# Fitting an antibody to an Alphabaculovirus endonuclease

The binder, an antibody Fv, covers an arginine-rich helix of an Alphabaculovirus endonuclease, the loops around it and a neighbouring strand.

Target sequence: MRHQSLYALYIIKTASRQYYTGISKNISQRFRQHQSGRGAKFLRSKTDLQLVYCSQNILCLGCALRVERRLKKRPISFKLKLIDRLINLEQLISFDCERNLCRK

Starting design: VH: EVQLVESGGGLVQPGGSLRLSCVASGFTFRKYSMNWVRQAPGKGLEWLSYILPSLGLTYYADSVKGRFTISRDNAKNSMYLQMNSLRAEDTAVYYCVRALDPTNPDSGQDPEESWGQGTLVTVSS VL: DIVMTQSPLSLPVTPGEPASISCRSSQSVVDEGKNQLDWYLQKPGQSPQLLIYLATTRASGVPDRFSGSGSGTDFTLKISRVEAEDVGVYYCMQLKDNDTFGQGTRLEIK

Structure prediction before any mutation:
């Protein structure tokens, strides 16, 4: 199993204290894209972007998309628990990886 | 205005070590991803390494992974490249780079990509 | 690694004439709907400068005679009328997966 095939979840905080959730196989590069105006439209109008959470690259694409969608539906308090490491992804979102491609 | 000044280049023998510094001014250094790029004499550009402002995240090109270490000291507005086990093919001008950031109006400033003047490293017997 | 291939490697141009530089990537440089492709110019004796980002967007202060086009794996930089100050080496660079440069195209006035 290749590390580059797995996704990580990340959270970006803006100056206005908005929290953007995303997934990427290469979070460092994706954050640089956001910061340089090459990323998400939502973030291009925001200032003081701060990467405040980065998981390990343990999710296959299917699971990463599910986790992203579920986290986006949660109130900010869930995001803050994840950022503060009071919970981890496994405790927050239960999922079954049918292909056993996700790693811990 | 934005300034990036590299230093620490020089002549070193193969297998030796050298530490490059980049001192930044004119912007809020701690908020930016910073990069090292090199150019061997008469050759093209090679992106070597970058370091994010937070979470300790770094990247290294395969050509230098394990031999070079990027670091930053936000209190000193400085970025460093520790180069170990130097080889002749590491001979190059080394540039410090601050990438384009149109979303950060740092002091009402220059969102443009900024490059230092470069510092020459020569690895030779 | 994504390999970036430029052509031509040497481009002599008569002043006032157009110039065109090609850049091809070994795999798509599209990331979340955006072409992660930049163009740089390194003038003689100077540090490189960003000309174009996201394949088509001119950096601040870049004259409008420079334009970028293409998508996916094939990209082109065009100069509508070459001027003497345009002499130098042009690089494409992808930033979808790490950062890799093309080998450069040397533009010269003939």
């Amino acid at each position: 199993m290749r590390h580059q095939s797995l996704y990580a979840l990340y959270i970006i905080k803006t100056a206005s204290r908005q929290y953007y959730t995303g997934i990427s196989k290469n979070i460092s590069q994706r954050f640089r894209q956001h910061q340089s105006g090459r990323g998400a439209k939502f973030l291009r109008s925001k200032t003081d972007l701060q990467l405040v959470y980065c998981s390990q690259n343990i999710l296959c694409l299917g699971c990463a998309l599910r986790v992203e969608r579920r986290l986006k539906k949660r109130p900010i308090s869930f995001k803050l628990k994840l950022i503060d490491r009071l919970i981890n992804l496994e405790q927050l979102i239960s999922f079954d990886c049918e292909r056993n491609l996700c790693r811990k | 205005e934005v300034q990036l000044v590299e230093s620490g280049g020089g002549l070193v023998q193969p297998g030796g070590s050298l530490r490059l510094s980049c001192v930044a001014s004119g912007f809020t250094f701690r908020k930016y991803s910073m990069n090292w790029v090199r150019q061997a004499p008469g050759k093209g550009l090679e992106w070597l390494s970058y370091i994010l402002p937070s979470l300790g995240l770094t990247y290294y090109a395969d050509s230098v992974k394990g031999r070079f270490t990027i670091s930053r000291d936000n209190a000193k507005n400085s970025m460093y490249l520790q180069m170990n086990s130097l080889r002749a093919e590491d001979t190059a001008v080394y540039y410090c780079v601050r990438a384009l950031d149109p979303t950060n109006p740092d002091s009402g400033q220059d969102p443009e990509e900024s490059w230092g003047q470069g510092t020459l490293v020569t690895v030779s017997s | 690694d994504i390999v970036m291939t430029q052509s031509p490697l040497s481009l002599p141009v008569t002043p006032g004439e157009p110039a065109s530089i090609s850049c091809r990537s070994s795999q798509s440089v599209v990331d979340e709907g955006k072409n992660q492709l930049d163009w740089y110019l390194q003038k003689p004796g100077q540090s490189p400068q960003l000309l174009i980002y996201l394949a088509t967007t001119r950096a601040s202060g870049v004259p409008d005679r420079f334009s970028g086009s293409g998508s996916g794996t094939d990209f082109t930089l065009k100069i509508s009328r070459v001027e003497a100050e345009d002499v130098g080496v042009y690089y494409c660079m992808q930033l979808k997966d790490n950062d890799t440069f093309g080998q450069g195209t040397r533009l010269e006035i003939k």

All structures and effects here come from computer modelling, and none has been measured. Binder residues carry VH or VL and are numbered sequentially along each chain, not by an antibody scheme; unprefixed residues are the target's. Each candidate is compared with the working design, the best so far, which changes only where stated.

## Candidate 1

Q: Do VH L52→F, VH S54→Y and VL D31→R improve predicted binding?

A: No, they make it worse. In CDR-H2, VH L52 rests against S28, F31 and R32, and VH S54 hydrogen-bonds to the L51 backbone. VL D31, in CDR-L1, grazes R30 and Q33. The mutant cannot be placed reliably. The rings may crowd the interface, or the arginine may repel R30.

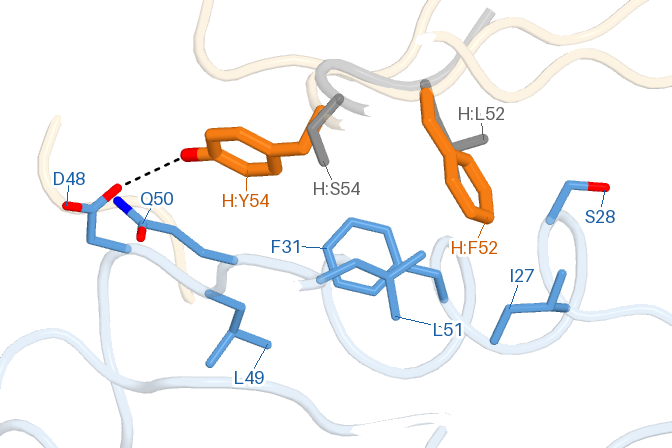
VH L52→F and VH S54→Y near S28, F31 and L51, with old side chains gray, new ones orange and target residues blue. Throughout, dashed lines are the polar contacts of just the one model drawn; the text counts only contacts that most of the models share.

## Candidate 2

Q: Does a variant with VH L100→R, VH T103→S and VL E32→D bind better or worse in the model?

A: Far better, and it becomes the working design. In CDR-H3, VH R100 hydrogen-bonds to the S36 backbone, which leucine only brushed. VH S103 trades threonine's contacts with Q35 and R44 for a backbone-to-backbone hydrogen bond with D48 and contact with L49, while VH P102 leaves G37. In CDR-L1, VL D32 keeps the salt bridge to R30. CDR-H3 may sit better, though no mutation can be credited alone.

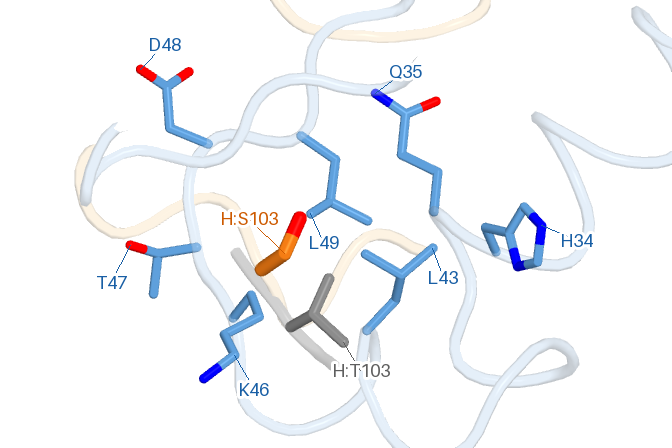
VH T103→S near Q35, D48 and L49.

## Candidate 3

Q: Could VH S54→L and VL D99→W weaken the predicted interaction?

A: Yes, greatly. VH S54 bonds to the L51 backbone, and VL D99, in CDR-L3, hydrogen-bonds to Q29 and pairs with R32. No dependable complex emerges, perhaps because larger, greasier side chains replace polar partners.

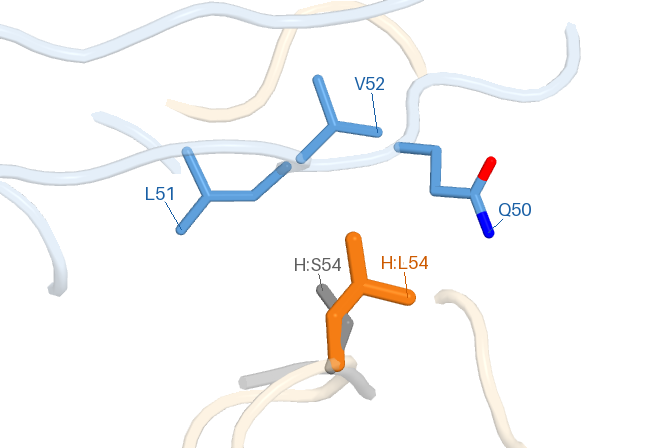
VH S54→L near Q50, L51 and V52, overlaid on the working design's pose.

## Candidate 4

Q: Up, down or flat: how do VH S33→G and VL D99→S affect predicted binding?

A: Sharply down, with the binder's position left uncertain. Glycine removes the CDR-H1 hydroxyl available to bond with Q35, and serine lacks the charge that lets VL D99 pair with R32. Neither adds bulk, so lost polar contacts are a plausible cause.

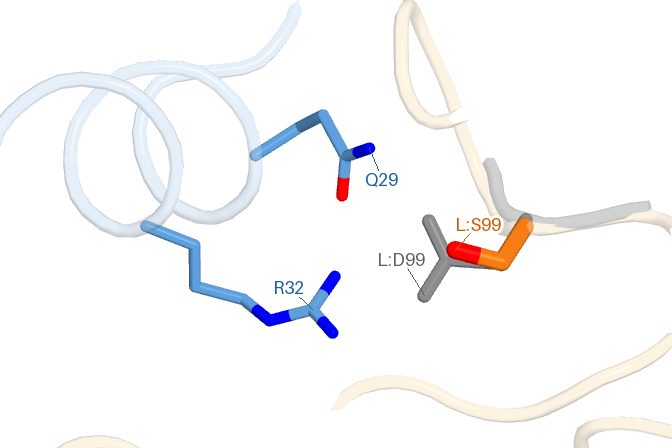
VL D99→S near Q29 and R32, overlaid on the working design's pose.

## Candidate 5

Q: Do VH R100→K and VH S103→V improve binding in the model?

A: No, they make it much worse. These CDR-H3 positions hold the backbones of S36 and D48, and the mutant finds no convincing placement. Lysine keeps the charge but lacks arginine's broad hydrogen-bonding group, while valine has no hydroxyl and may reshape the loop.

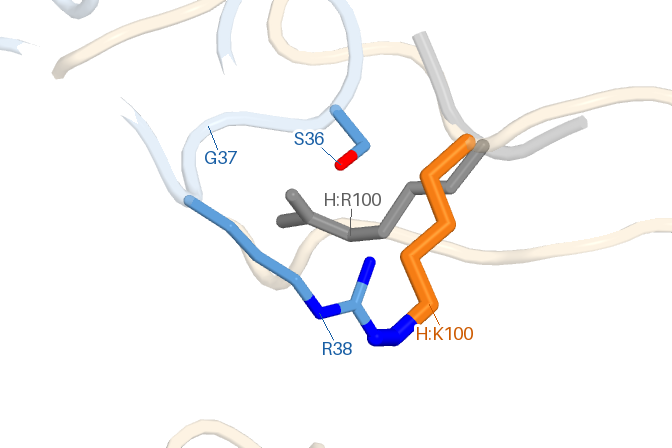
VH R100→K near S36, G37 and R38.

## Candidate 6

Q: Is a variant with VH S54→R and VH L57→Y expected to bind better or worse?

A: Much worse. VH R54 loses the bond to L51 and only skims Q50 and L51. VH Y57 keeps none of leucine's faint contacts with S28, L51 and C54. Nearby VH L55 also lets go of L51 and Y53, suggesting that the bulkier CDR-H2 lifts off the strand.

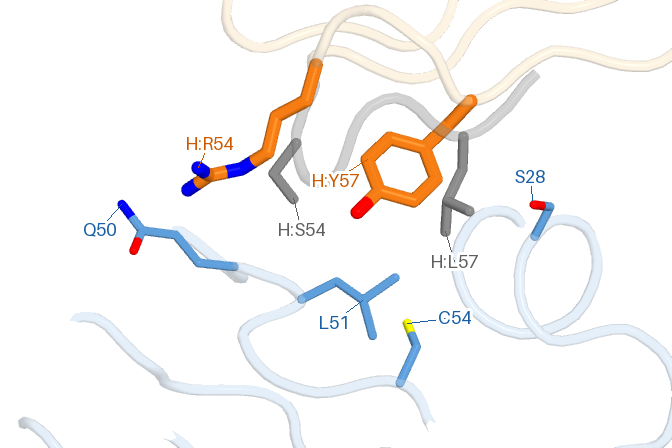
VH L57→Y and VH S54→R near S28, Q50, L51 and C54.

## Candidate 7

Q: Could VH L52→G and VL L54→V weaken the modelled interaction?

A: Yes, severely. VH L52 covers S28, F31 and R32, while VL L54, in CDR-L2, lies against R38. Trimming both probably leaves gaps, although the modelled complex is too uncertain to show this.

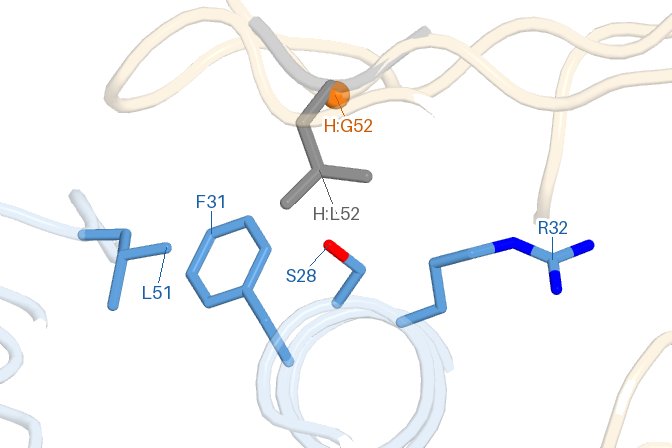
VH L52→G near S28, F31 and R32, overlaid on the working design's pose.

## Candidate 8

Q: Up, down or flat: where do VL D38→Y and VL L54→Q send predicted binding?

A: Far down, with no trustworthy arrangement of the chains. Both residues serve R38: VL D38, in CDR-L1, forms a salt bridge, and VL L54 offers a nonpolar surface. The mutations remove the charge and make that surface polar, which likely leaves R38 poorly held.

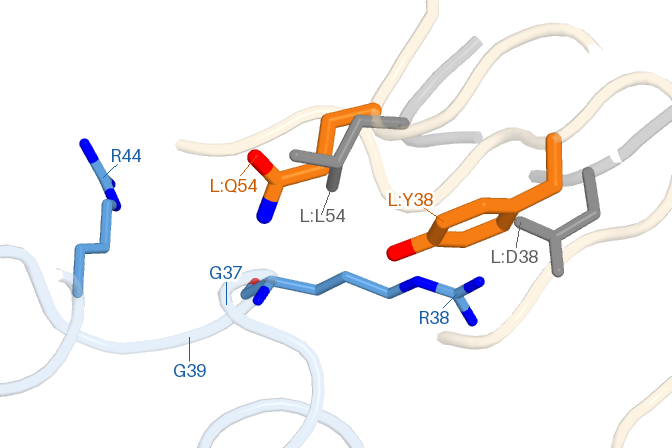
VL L54→Q and VL D38→Y near G37, R38 and G39.

## Candidate 9

Q: Do VH S54→D and VL D31→E improve predicted binding?

A: Yes, and both enter the working design. VH D54 keeps the hydrogen bond to the L51 backbone and now nestles against Q50 and L51. VL E31 gives up a hydrogen bond to Q33, present in the outgoing design, and lies against R30. A short hydrogen-bond acceptor seems to suit the strand, and a longer acid may suit R30; either could explain the gain.

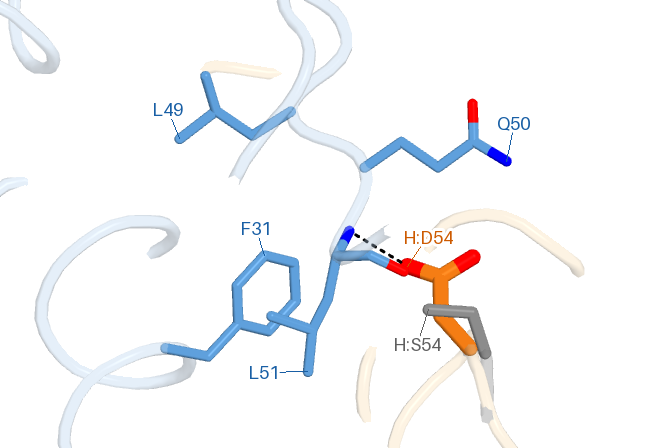
VH S54→D near L49, Q50 and L51.

## Candidate 10

Q: Would VH S33→T with VL L95→F be predicted to bind better or worse?

A: Better, so the working design takes both. VH T33 keeps the bond to Q35 and adds contact with R32. VL F95, in CDR-L3, retains backbone bonds to Q29 and Q33 and extends its side-chain contacts from R38 to R32 and Q33. Fuller packing along the helix apparently outweighs the hydrogen bonds to Q29 lost by VH Y50 and VL D99.

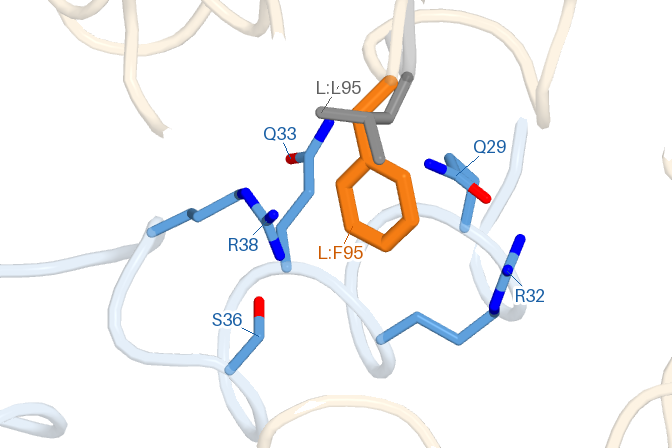
VL L95→F near R32, Q33 and R38.

## Candidate 11

Q: Could VH L52→I, VH A99→D and VH N104→G weaken the predicted interaction?

A: Unlikely; it should stay similar. VH I52 covers S28, F31 and R32 as leucine does. In CDR-H3, VH D99 forms a salt bridge to R32 where alanine had no lasting contact, and VH G104 drops a faint touch on D48. VH Y50 gains hydrogen bonds to S28 and Q29, but VH S103 leaves L49, VL K34 leaves G39 and VL Q36 leaves Q33. Gains and losses may cancel.

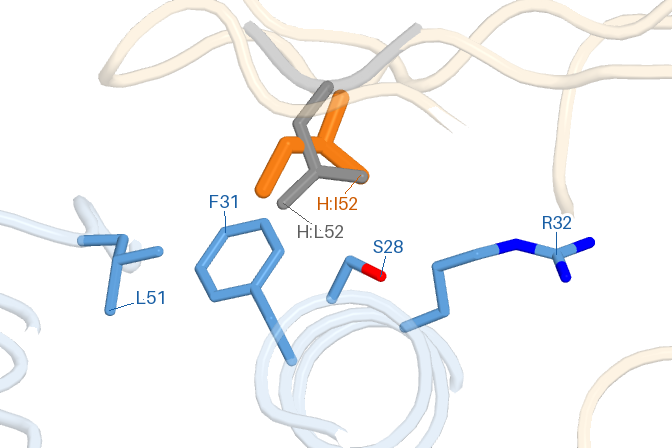
VH L52→I near S28, F31 and R32.

## Candidate 12

Q: Up, down or flat: how does modelled binding respond to VH D54→P, VH S103→Y and VL D99→N?

A: Steeply down, and the binder cannot be positioned with confidence. Proline may distort CDR-H2 where it bonds to L51, and tyrosine may be too large beside D48 and L49. Asparagine resembles aspartate but cannot form the salt bridge to R32. Any of these could be responsible.

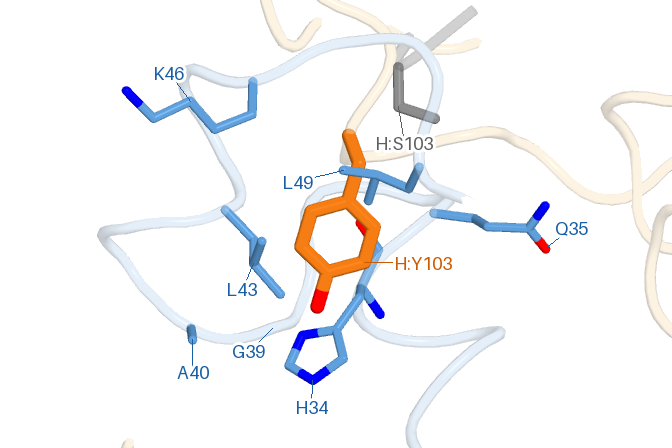
VH S103→Y near Q35, K46 and L49, overlaid on the working design's pose.

## Candidate 13

Q: Do VH D106→Y and VL D99→P improve predicted binding?

A: No, they make it worse. VH D106, in CDR-H3, has no persistent target contact, and tyrosine only grazes D48. VL P99 loses the salt bridge, merely brushing Q29 and R32. VL D97 gains bonds to N26 and Q29, but VL N98 loses its bond to Q29, VL K34 leaves G39 and VL Q36 leaves Q33. The missing charge and a shifted light chain are plausible causes.

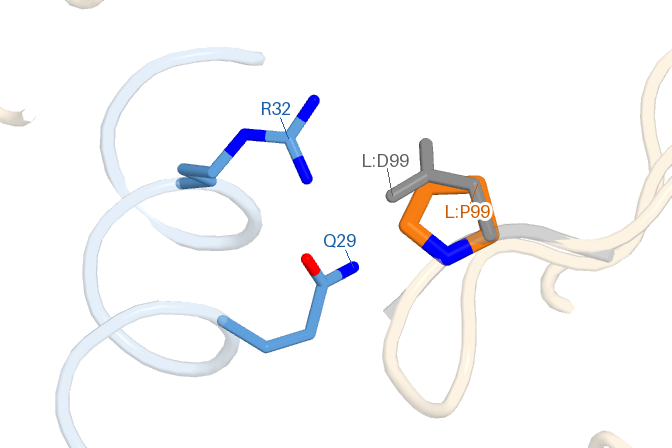
VL D99→P near Q29 and R32.

## Candidate 14

Q: Is a variant with VH L52→I and VH A99→D expected to bind better or worse?

A: Neither; it is about the same. Isoleucine again preserves leucine's contacts, VH D99 pairs with R32, VH Y50 gains bonds to S28 and Q29, and VL K34 leaves G39. Comparison with candidate 11 suggests that VH N104→G matters little. Since R32 already pairs with VL D99, another acid may add little.

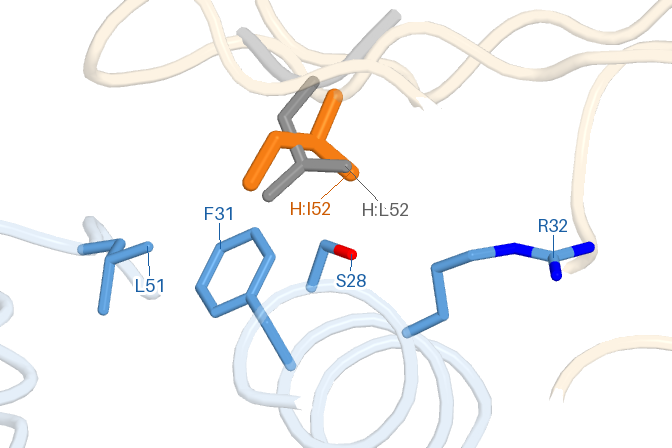
VH L52→I beside S28, F31, R32 and L51.

## Candidate 15

Q: Could VH Y50→N, VL L54→F and VL K96→V weaken the predicted interaction?

A: Yes, considerably, leaving no credible placement. Asparagine removes the CDR-H2 ring that lies against S28 and R32, and phenylalanine may fit R38 less well than leucine. VL K96, in CDR-L3, only skims Q29 and Q33, so contacts say little about its role.

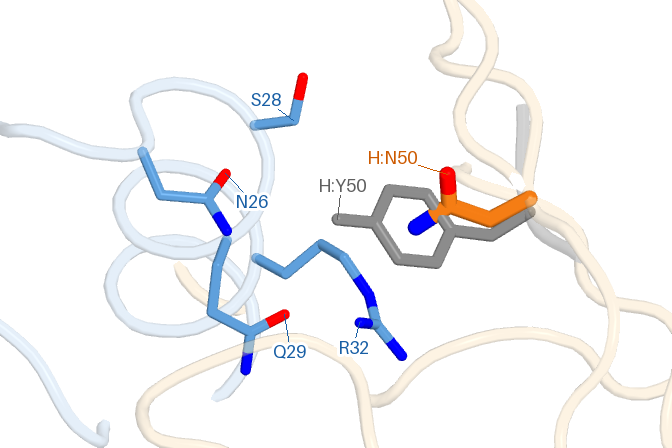
VH Y50→N near S28, Q29 and R32, overlaid on the working design's pose.

## Candidate 16

Q: Up, down or flat: what do VH L52→F, VH L55→P and VL F95→P do to predicted binding?

A: Far down, with no reliable complex. Phenylalanine may overfill VH L52's place beside F31. The prolines replace VH L55, which lies along L51, Y53 and C54, and VL F95, which meets R32, Q33 and R38. They may also bend their loops, disturbing the VL backbone bonds to Q29 and Q33.

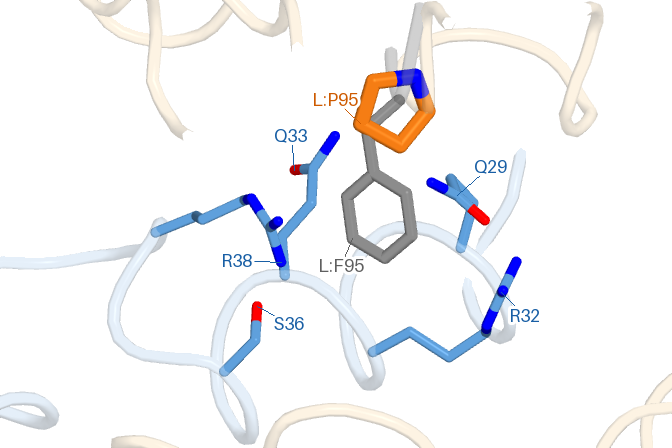
VL F95→P near Q29, R32, Q33 and R38, overlaid on the working design's pose.

## What this target wants

The best design is candidate 10, which also carries the mutations of candidates 2 and 9. Its interface is modelled with confidence, and it is predicted to bind far better than the start.

Final design: VH: EVQLVESGGGLVQPGGSLRLSCVASGFTFRKYTMNWVRQAPGKGLEWLSYILPDLGLTYYADSVKGRFTISRDNAKNSMYLQMNSLRAEDTAVYYCVRARDPSNPDSGQDPEESWGQGTLVTVSS VL: DIVMTQSPLSLPVTPGEPASISCRSSQSVVEDGKNQLDWYLQKPGQSPQLLIYLATTRASGVPDRFSGSGSGTDFTLKISRVEAEDVGVYYCMQFKDNDTFGQGTRLEIK

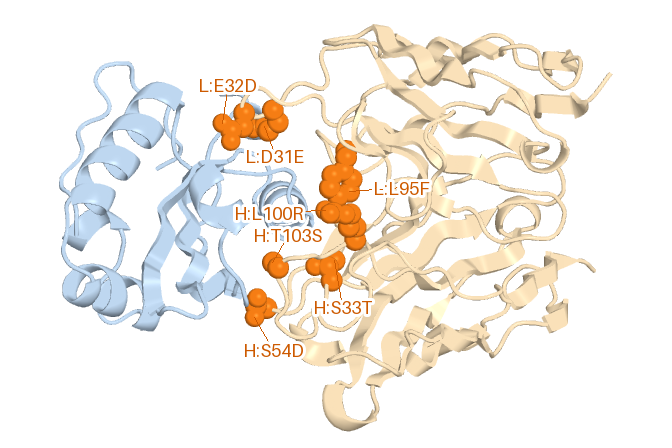
The final complex, with the target pale blue, the binder pale orange and side chains that differ from the start as orange spheres.

Because the mutations come in groups, preferences at single positions are inferences. The predictions favor acids facing the target's arginines: VL D32 at R30, VL D99 at R32 and VL D38 at R38. Every candidate that replaces VL D99 does worse, while an extra acid at VH 99 brings no evident gain.

They also favor close packing along the helix and R38, from VH T33, VH Y50, VL F95, VL L54 and leucine or isoleucine at VH 52, with VH L55 covering the strand. The target's exposed backbone seems to want polar partners: arginine at VH 100 for S36, serine at VH 103 for D48, and aspartate or serine at VH 54 for L51.

The predictions argue against bulky side chains at VH 54 and VH 103, glycine or phenylalanine at VH 52, swapping out VL L54, and new prolines in the contacting loops.